A site that mixes exposed hydrophobic side chains with polar backbone poses a double problem: a binder must cover the former while replacing the water that hydrogen-bonds to the latter. The target here was mitochondrial 39S ribosomal protein L33 from a flatworm (Platyhelminthes), and the binder was an antibody Fv. All structures, gains, losses and neutral effects were computational estimates rather than measurements.

Target sequence: MSSPASSRGLVKIVLVLMESLSGSGHCIHGFRCKTQTTPKEVIAFDPLIQQNVIYREKKKIKTLHKTH

Starting Fv, numbered sequentially along each chain: VH: QVQLVQSGAEVKKPGASVKVSCKASGYTFTNYNINWMRQAPGQGLEWMGWIVTTNGRTKYADKFQGRVTFTLDTSISTAYMELSRLRSDDTAVYYCARKKTGSGGYFDYWGQGTLVTVSS VL: DVVMTQSPLSLPVTLGQPASISCRSSQSFSPSIASQLLHWYLQKPGQSPQLLIYKASNRASGVPDRFSGSGSGTDFTLKISRVEAEDVGVYYCMQAFHAPYTFGQGTKLEIK

Computed backbone of the complex, before any changes:
């Protein structure tokens, strides 16, 4: 039971804007670790076209500290 | 039985327009979006775009932007594709296909195809 | 635009022998995402395309179990364990990663 609370207090999370790759213009928010070197990708529902599509990180919004 | 039945073959001159219909039956029309593809003689498949059957929103491949229009008549479960300013290289078989809303982007049923021939 | 490259483009096969078709995308996505948005169609002579394999590995309704699909990331494979006469036609992979959706060039399977 080493100091997991101390480790968690140092973890930085990035809030990112994610854009639908459908071209609809719809965006969602996502989170990733600051140390992740690749843009975040997820499959999510795009309500403008009623389809599950890839969303890809478009830009960083801000850095946060992970909450417990 | 799911069916997508397209309008018959057309012969057009360069500069004209064509409108192909795609009538759906055997399922709830608004549960699926309609996609349009074409295939020139002896060539591969080319995606032209989609129309969202719940709200009429369209996406066109850049190649066709400004020349193609997709429309719907949901009262008769029918989608339409109109291609304007026809050229000889628009000669192709045009297909409609359905894609379930909320799904991973595959076309489980296709229309029988509509040959459009553009010749002087 | 994502370019899908099929290999081979022509595939003559002896009846009863296996066949394998490769499809490669020009853009990389995480493996679990890519497999969900890669599909295969078969166009038999004189017919419309029909769905064969969806989400890289799932057989469509009515497709015999001699057909299988695999792959992830940028590389996908369609296999036929024993080719039958009714398997003749052109096979297309299609990406639905993002618009515009694009097909591979097609692989024409013929019996030698």
């Amino acid at each position: 039971m080493s100091s997991p609370a101390s480790s968690r207090g140092l973890v930085k999370i990035v809030l990112v804007l994610m854009e639908s790759l459908s071209g609809s213009g719809h965006c969602i928010h996502g989170f990733r670790c600051k140390t992740q070197t690749t843009p975040k990708e997820v499959i999510a529902f795009d309500p403008l076209i009623q389809q599950n599509v890839i969303y890809r990180e478009k830009k960083k919004i801000k850095t946060l500290h992970k909450t417990h | 039985q799911v069916q997508l039945v397209q309008s018959g073959a057309e012969v057009k001159k360069p500069g004209a327009s064509v409108k192909v219909s795609c009538k759906a039956s055997g399922y709830t029309f608004t549960n699926y979006n309609i996609n349009w593809m074409r295939q020139a003689p002896g060539q591969g498949l080319e995606w032209m775009g989609w129309i969202v059957t719940t709200n009429g929103r369209t996406k066109y491949a850049d190649k066709f932007q400004g020349r193609v229009t997709f429309t719907l008549d949901t009262s008769i479960s029918t989608a339409y594709m109109e291609l304007s300013r026809l050229r000889s290289d628009d000669t192709a078989v045009y297909y409609c296909a359905r894609k379930k809303t909320g799904s991973g982007g595959y076309f489980d049923y296709w229309g029988q195809g509509t040959l459009v021939t553009v010749s002087s | 635009d994502v370019v899908m490259t099929q290999s081979p483009l022509s595939l003559p096969v002896t009846l009863g022998q296996p066949a394998s078709i490769s499809c490669r995308s020009s853009q990389s996505f995480s493996p679990s995402i890519a497999s969900q948005l890669l599909h295969w169609y078969l166009q038999k002579p004189g017919q419309s395309p029909q769905l064969l394999i969806y989400k890289a590995s799932n057989r469509a309704s009515g497709v015999p179990d001699r057909f299988s699909g695999s792959g992830s990331g940028t590389d996908f494979t369609l296999k036929i364990s024993r080719v039958e006469a009714e398997d003749v036609g052109v096979y297309y992979c299609m990406q639905a990663f993002h618009a515009p959706y694009t097909f591979g060039q097609g692989t024409k399977l013929e019996i030698k």

The heavy chain initially gripped target L48 through N52, where a loop entered a strand, while the light chain covered target L21, I43, I54 and their neighbors. Each candidate was made from, and compared with, the working design, meaning the best so far.

The first candidate combined heavy-chain N33->I + light-chain I33->F. The asparagine had hydrogen-bonded to the target's I49 backbone, and the isoleucine had covered target E41, V42, I43 and I54. The pair was predicted to be unfavorable for binding. No reliable structure emerged, though an isoleucine side chain could not have supplied that bond.

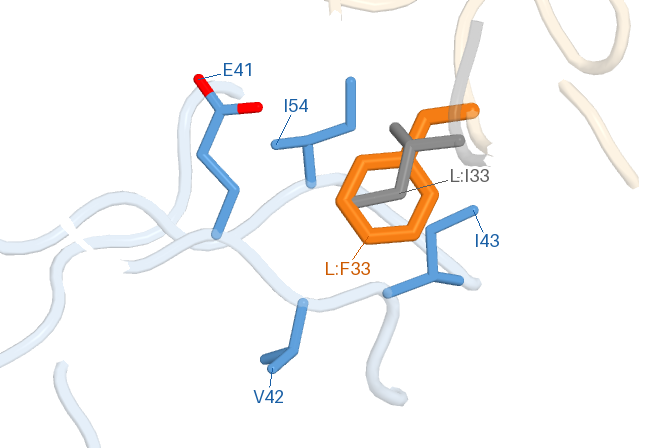
Light-chain I33->F, with the old side chain gray, the new one orange, and target E41, V42, I43 and I54 blue. In every panel, a dashed line is a polar contact in that particular model; a bond that most other predictions lack is treated as absent in the text.

Heavy-chain N33->Y + light-chain A99->V replaced the same asparagine and an alanine that grazed target L21 and S22. The computed verdict was destabilizing for binding. The complex could not be placed with confidence, leaving the cause open.

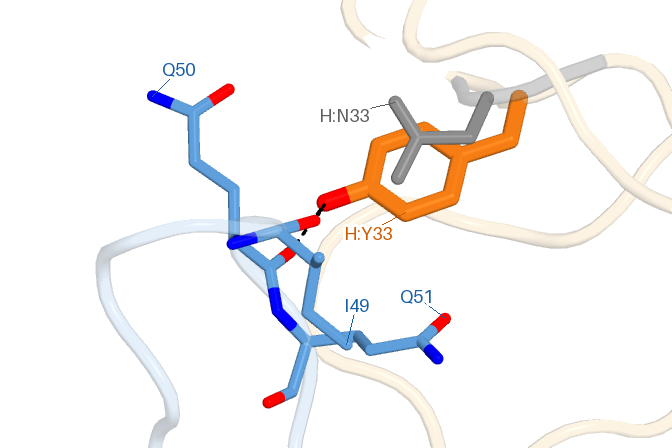
Heavy-chain N33->Y beside target I49, Q50 and Q51.

Heavy-chain G102->Y + light-chain S28->N altered a glycine whose backbone bonded to target Q50 and N52, and a serine that brushed target E41 and R56. All told, this candidate was expected to bind more weakly. Its geometry was uncertain, so crowding by tyrosine remained conjecture.

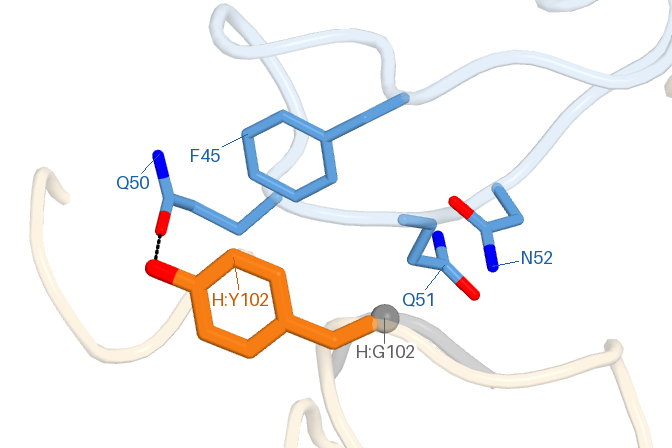
Heavy-chain G102->Y near target F45, Q50, Q51 and N52.

In heavy-chain R57->Y + light-chain I33->V, the arginine had bonded to the target's S24 backbone and leaned on its L48, while the isoleucine had covered the patch around target I43. Under these mutations, predicted binding was essentially unaffected. Tyrosine rested on target I49 and valine reached the whole patch, suggesting that both were adequate substitutes.

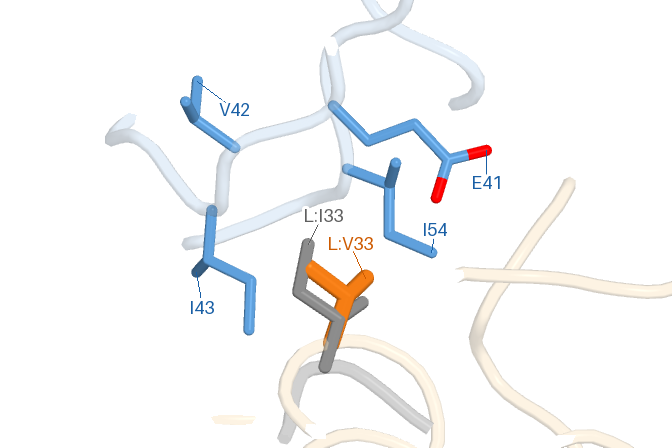
Light-chain I33->V against target E41, V42, I43 and I54.

Heavy-chain W50->T + light-chain I33->Y removed a tryptophan lying against target S22 and I49 and enlarged the same isoleucine. The pair was modelled as neutral for binding. Threonine made no lasting contact, whereas tyrosine kept the patch covered. Shifts elsewhere, including a new backbone bond between heavy-chain S103 and target N52, may have offset the losses.

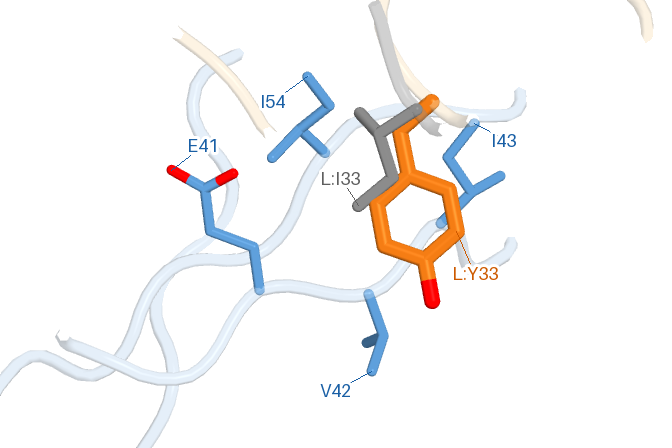
Light-chain I33->Y against target E41, V42, I43 and I54.

Heavy-chain G102->H + light-chain S30->Y changed residues that bonded through their backbones, glycine to target Q50 and N52, serine to target E41. The computed verdict was neutral. Those bonds survived, histidine met target F45, and tyrosine added bonds to target Q36, T38 and P39. Why these extra contacts brought no gain was unclear.

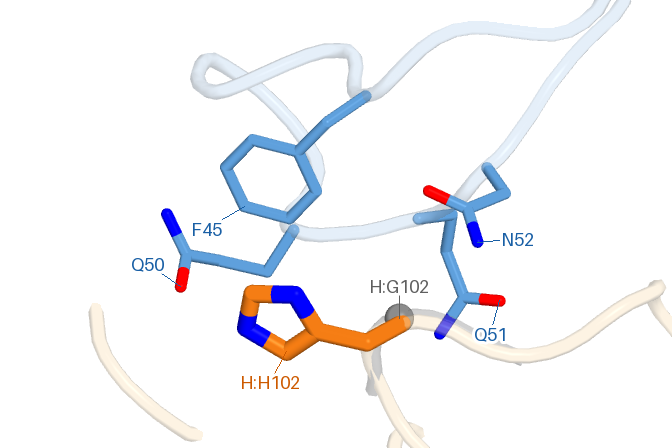
Heavy-chain G102->H near target F45, Q50, Q51 and N52.

Heavy-chain N33->F + V52->N replaced the asparagine bonded to target I49 and a valine nestled against target I49 and Q50. Overall, the candidate was predicted to bind more weakly. No dependable structure resulted, but exchanging polar and nonpolar character plausibly mismatched both positions.

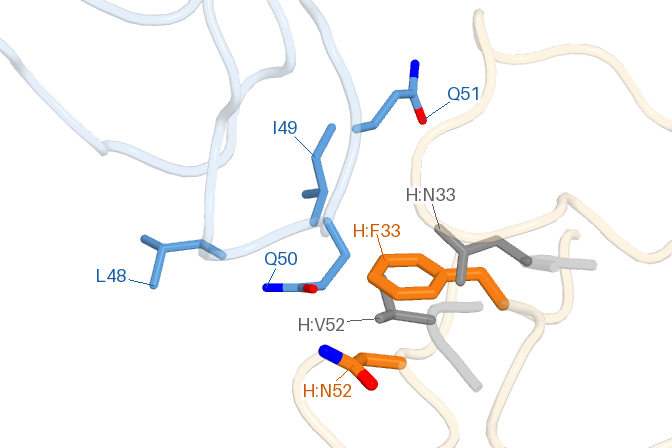
Heavy-chain N33->F + V52->N beside target L48 through Q51.

In heavy-chain K99->V + light-chain H98->Q, the lysine had lain against and hydrogen-bonded to target Q51, and the histidine had touched target L21. Under these mutations, predicted binding was far better, and the candidate became the working design. Both replacements kept the packing, while heavy-chain N33 gained a bond to target Q51 and heavy-chain W50 one to the target's S22 backbone. Removing a charge that was costly to bury may have helped, although neither mutation was tested alone.

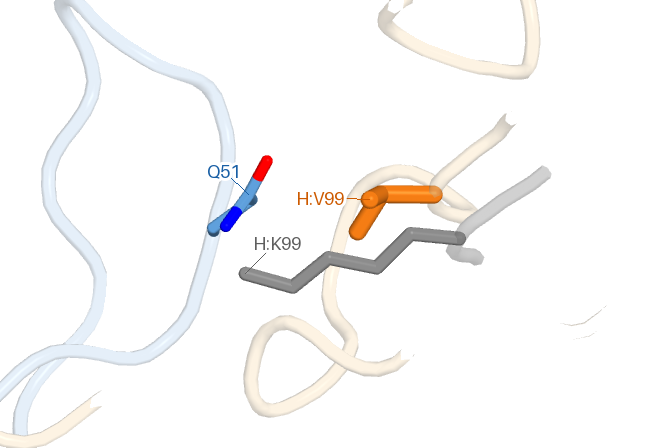
Heavy-chain K99->V beside target Q51.

Heavy-chain G102->I + light-chain I33->F revisited the glycine bonded to target Q50 and N52 and the isoleucine over target I43. The pair was predicted to be strongly unfavorable. The new isoleucine lost both bonds, instead meeting target S22, I49 and Q51, while phenylalanine missed target E41 and other light-chain packing thinned. A beta-branched residue may have displaced the heavy-chain loop.

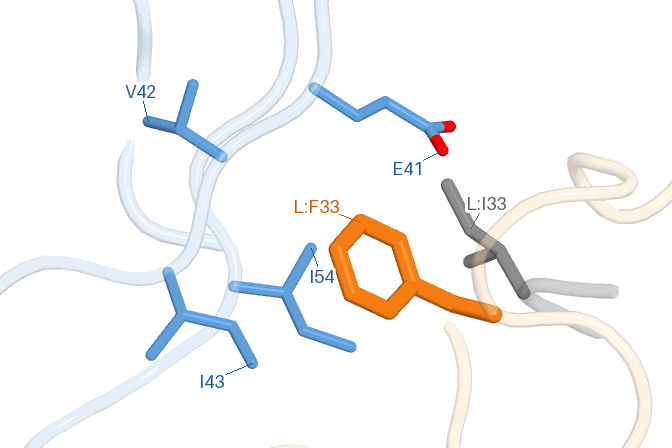
Light-chain I33->F near target E41, V42, I43 and I54, with the old binder superposed on the new pose.

Heavy-chain R57->N + V99->T changed residues resting on target L48 and Q51, respectively. The computed verdict was stabilizing, and both mutations were carried forward. Asparagine bonded to the target's L48 backbone. Threonine scarcely reached target Q51, which traded its bond with heavy-chain N33 for bonds with heavy-chain S103 and the K100 backbone. Compact polar residues seemingly let this network form.

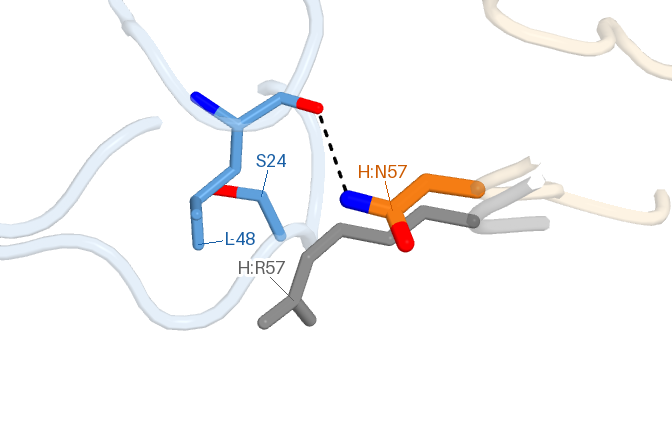
Heavy-chain R57->N near target S24 and L48.

Heavy-chain T54->Q + light-chain Q98->L replaced a threonine that skimmed target Q50 and a glutamine against target L21. All told, the candidate was expected to bind more weakly. The new glutamine bonded to target Q50 and leucine retained the L21 contact, but target Q51 lost its bonds to heavy-chain K100, S103 and G105, which probably outweighed the gain.

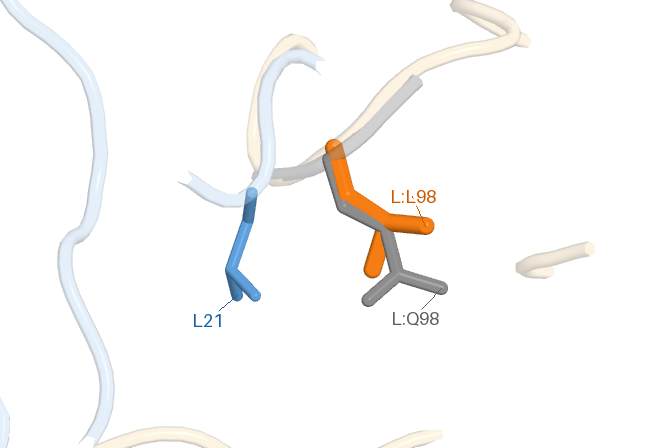
Light-chain Q98->L beside target L21.

In heavy-chain S103->M + light-chain S28->D, the first serine had bonded to target Q51 and N52, while the second only brushed target E41 and R56. Under these mutations, modelled binding was worse. Aspartate stayed peripheral, and methionine kept only the backbone bond to target N52. Target Q51 regained heavy-chain N33 but also lost heavy-chain K100 and G105, suggesting that the serine hydroxyl had supported the network.

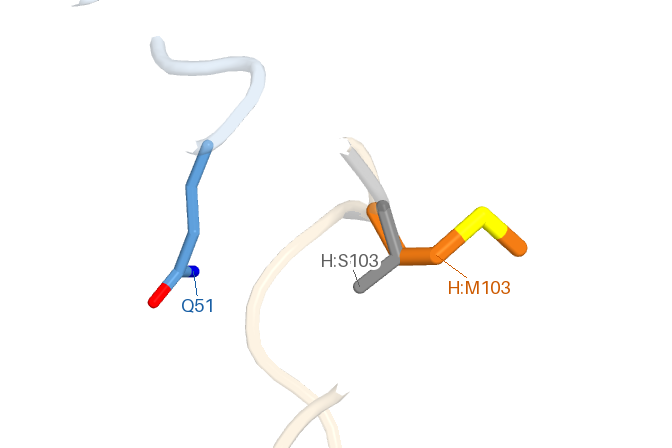
Heavy-chain S103->M beside target Q51.

Light-chain F29->Y + I33->L changed a phenylalanine lying on target L21, I54 and R56 and the isoleucine covering target E41, V42, I43 and I54. The pair was predicted to be favorable and entered the working design. Tyrosine lay against target E41 and I54, while leucine kept isoleucine's partners. A closer fit to the strands was a plausible, though unproven, explanation.

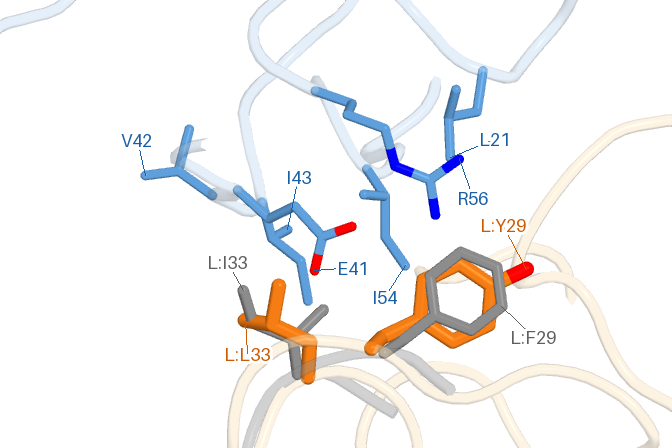
Light-chain F29->Y + I33->L among target L21, E41, V42, I43, I54 and R56.

Heavy-chain T101->D + G102->L altered a threonine resting on target Q50 and the glycine bonded to target Q50 and N52. The computed verdict was strongly destabilizing. Leucine reached target F45 and kept the N52 bond, but the Q50 bond disappeared and aspartate made only glancing contact. The loop had probably loosened from target Q50.

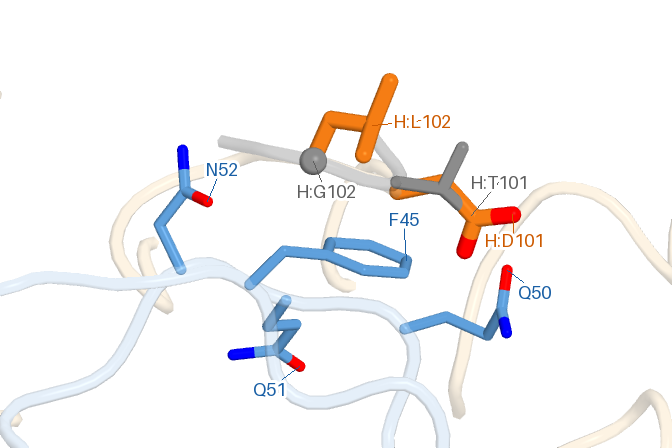
Heavy-chain T101->D + G102->L near target F45, Q50, Q51 and N52.

Heavy-chain K100->P + light-chain Q98->E replaced a lysine whose backbone bonded to target Q51 and the glutamine against target L21. On balance, the candidate was predicted to bind about as well, and it was not adopted. Both contacts persisted, presumably because proline retained a backbone carbonyl and glutamate matched glutamine's shape.

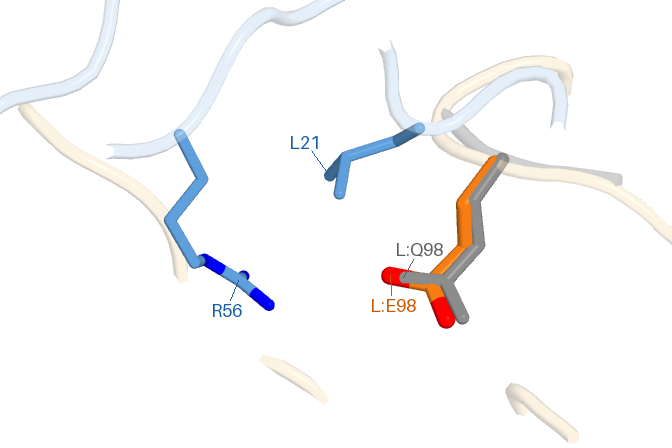
Light-chain Q98->E near target L21 and R56.

In heavy-chain N33->R + T54->G, the asparagine had bonded to the target's I49 backbone and the threonine had grazed target Q50. Under these mutations, predicted binding was far worse. Arginine touched target I49 and bonded to target Q51, but the backbone bond vanished and heavy-chain W50 left target S22. A long, charged side chain likely fitted poorly here.

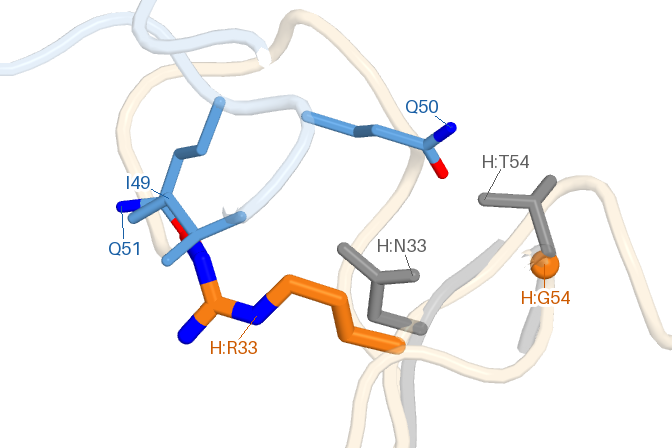
Heavy-chain N33->R + T54->G beside target I49, Q50 and Q51.

The best design carried heavy-chain R57->N + K99->T and light-chain F29->Y + I33->L + H98->Q. Its interface was confidently modelled, and its predicted binding was far better than that of the start.

Final sequence: VH: QVQLVQSGAEVKKPGASVKVSCKASGYTFTNYNINWMRQAPGQGLEWMGWIVTTNGNTKYADKFQGRVTFTLDTSISTAYMELSRLRSDDTAVYYCARTKTGSGGYFDYWGQGTLVTVSS VL: DVVMTQSPLSLPVTLGQPASISCRSSQSYSPSLASQLLHWYLQKPGQSPQLLIYKASNRASGVPDRFSGSGSGTDFTLKISRVEAEDVGVYYCMQAFQAPYTFGQGTKLEIK

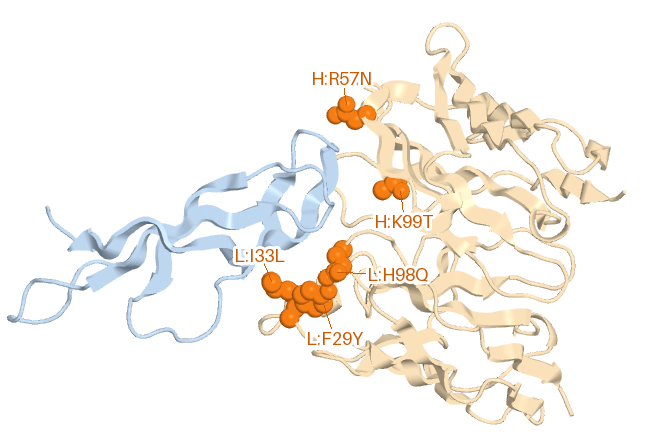
The final complex, with the target pale blue, the binder pale orange and the mutated side chains as orange spheres.

Because mutations came in pairs, single-position preferences remained inferences. Along target L48 through N52, the predictions favored compact polar heavy-chain residues: N33 and N57 bonding to backbone, S103 bonding to target Q51, and uncharged T99 nearby. Heavy-chain position 102 needed to preserve its backbone bonds, as glycine and histidine did. Over target I43 and I54, they favored an aromatic residue at light-chain 29 and leucine at light-chain 33, where valine and tyrosine were tolerated, with light-chain Q98 against target L21. They argued against replacing heavy-chain N33 with hydrophobic or bulky residues, placing isoleucine, leucine or tyrosine at heavy-chain 102, and adding contacts at the expense of the hydrogen bonds around target Q50 and Q51.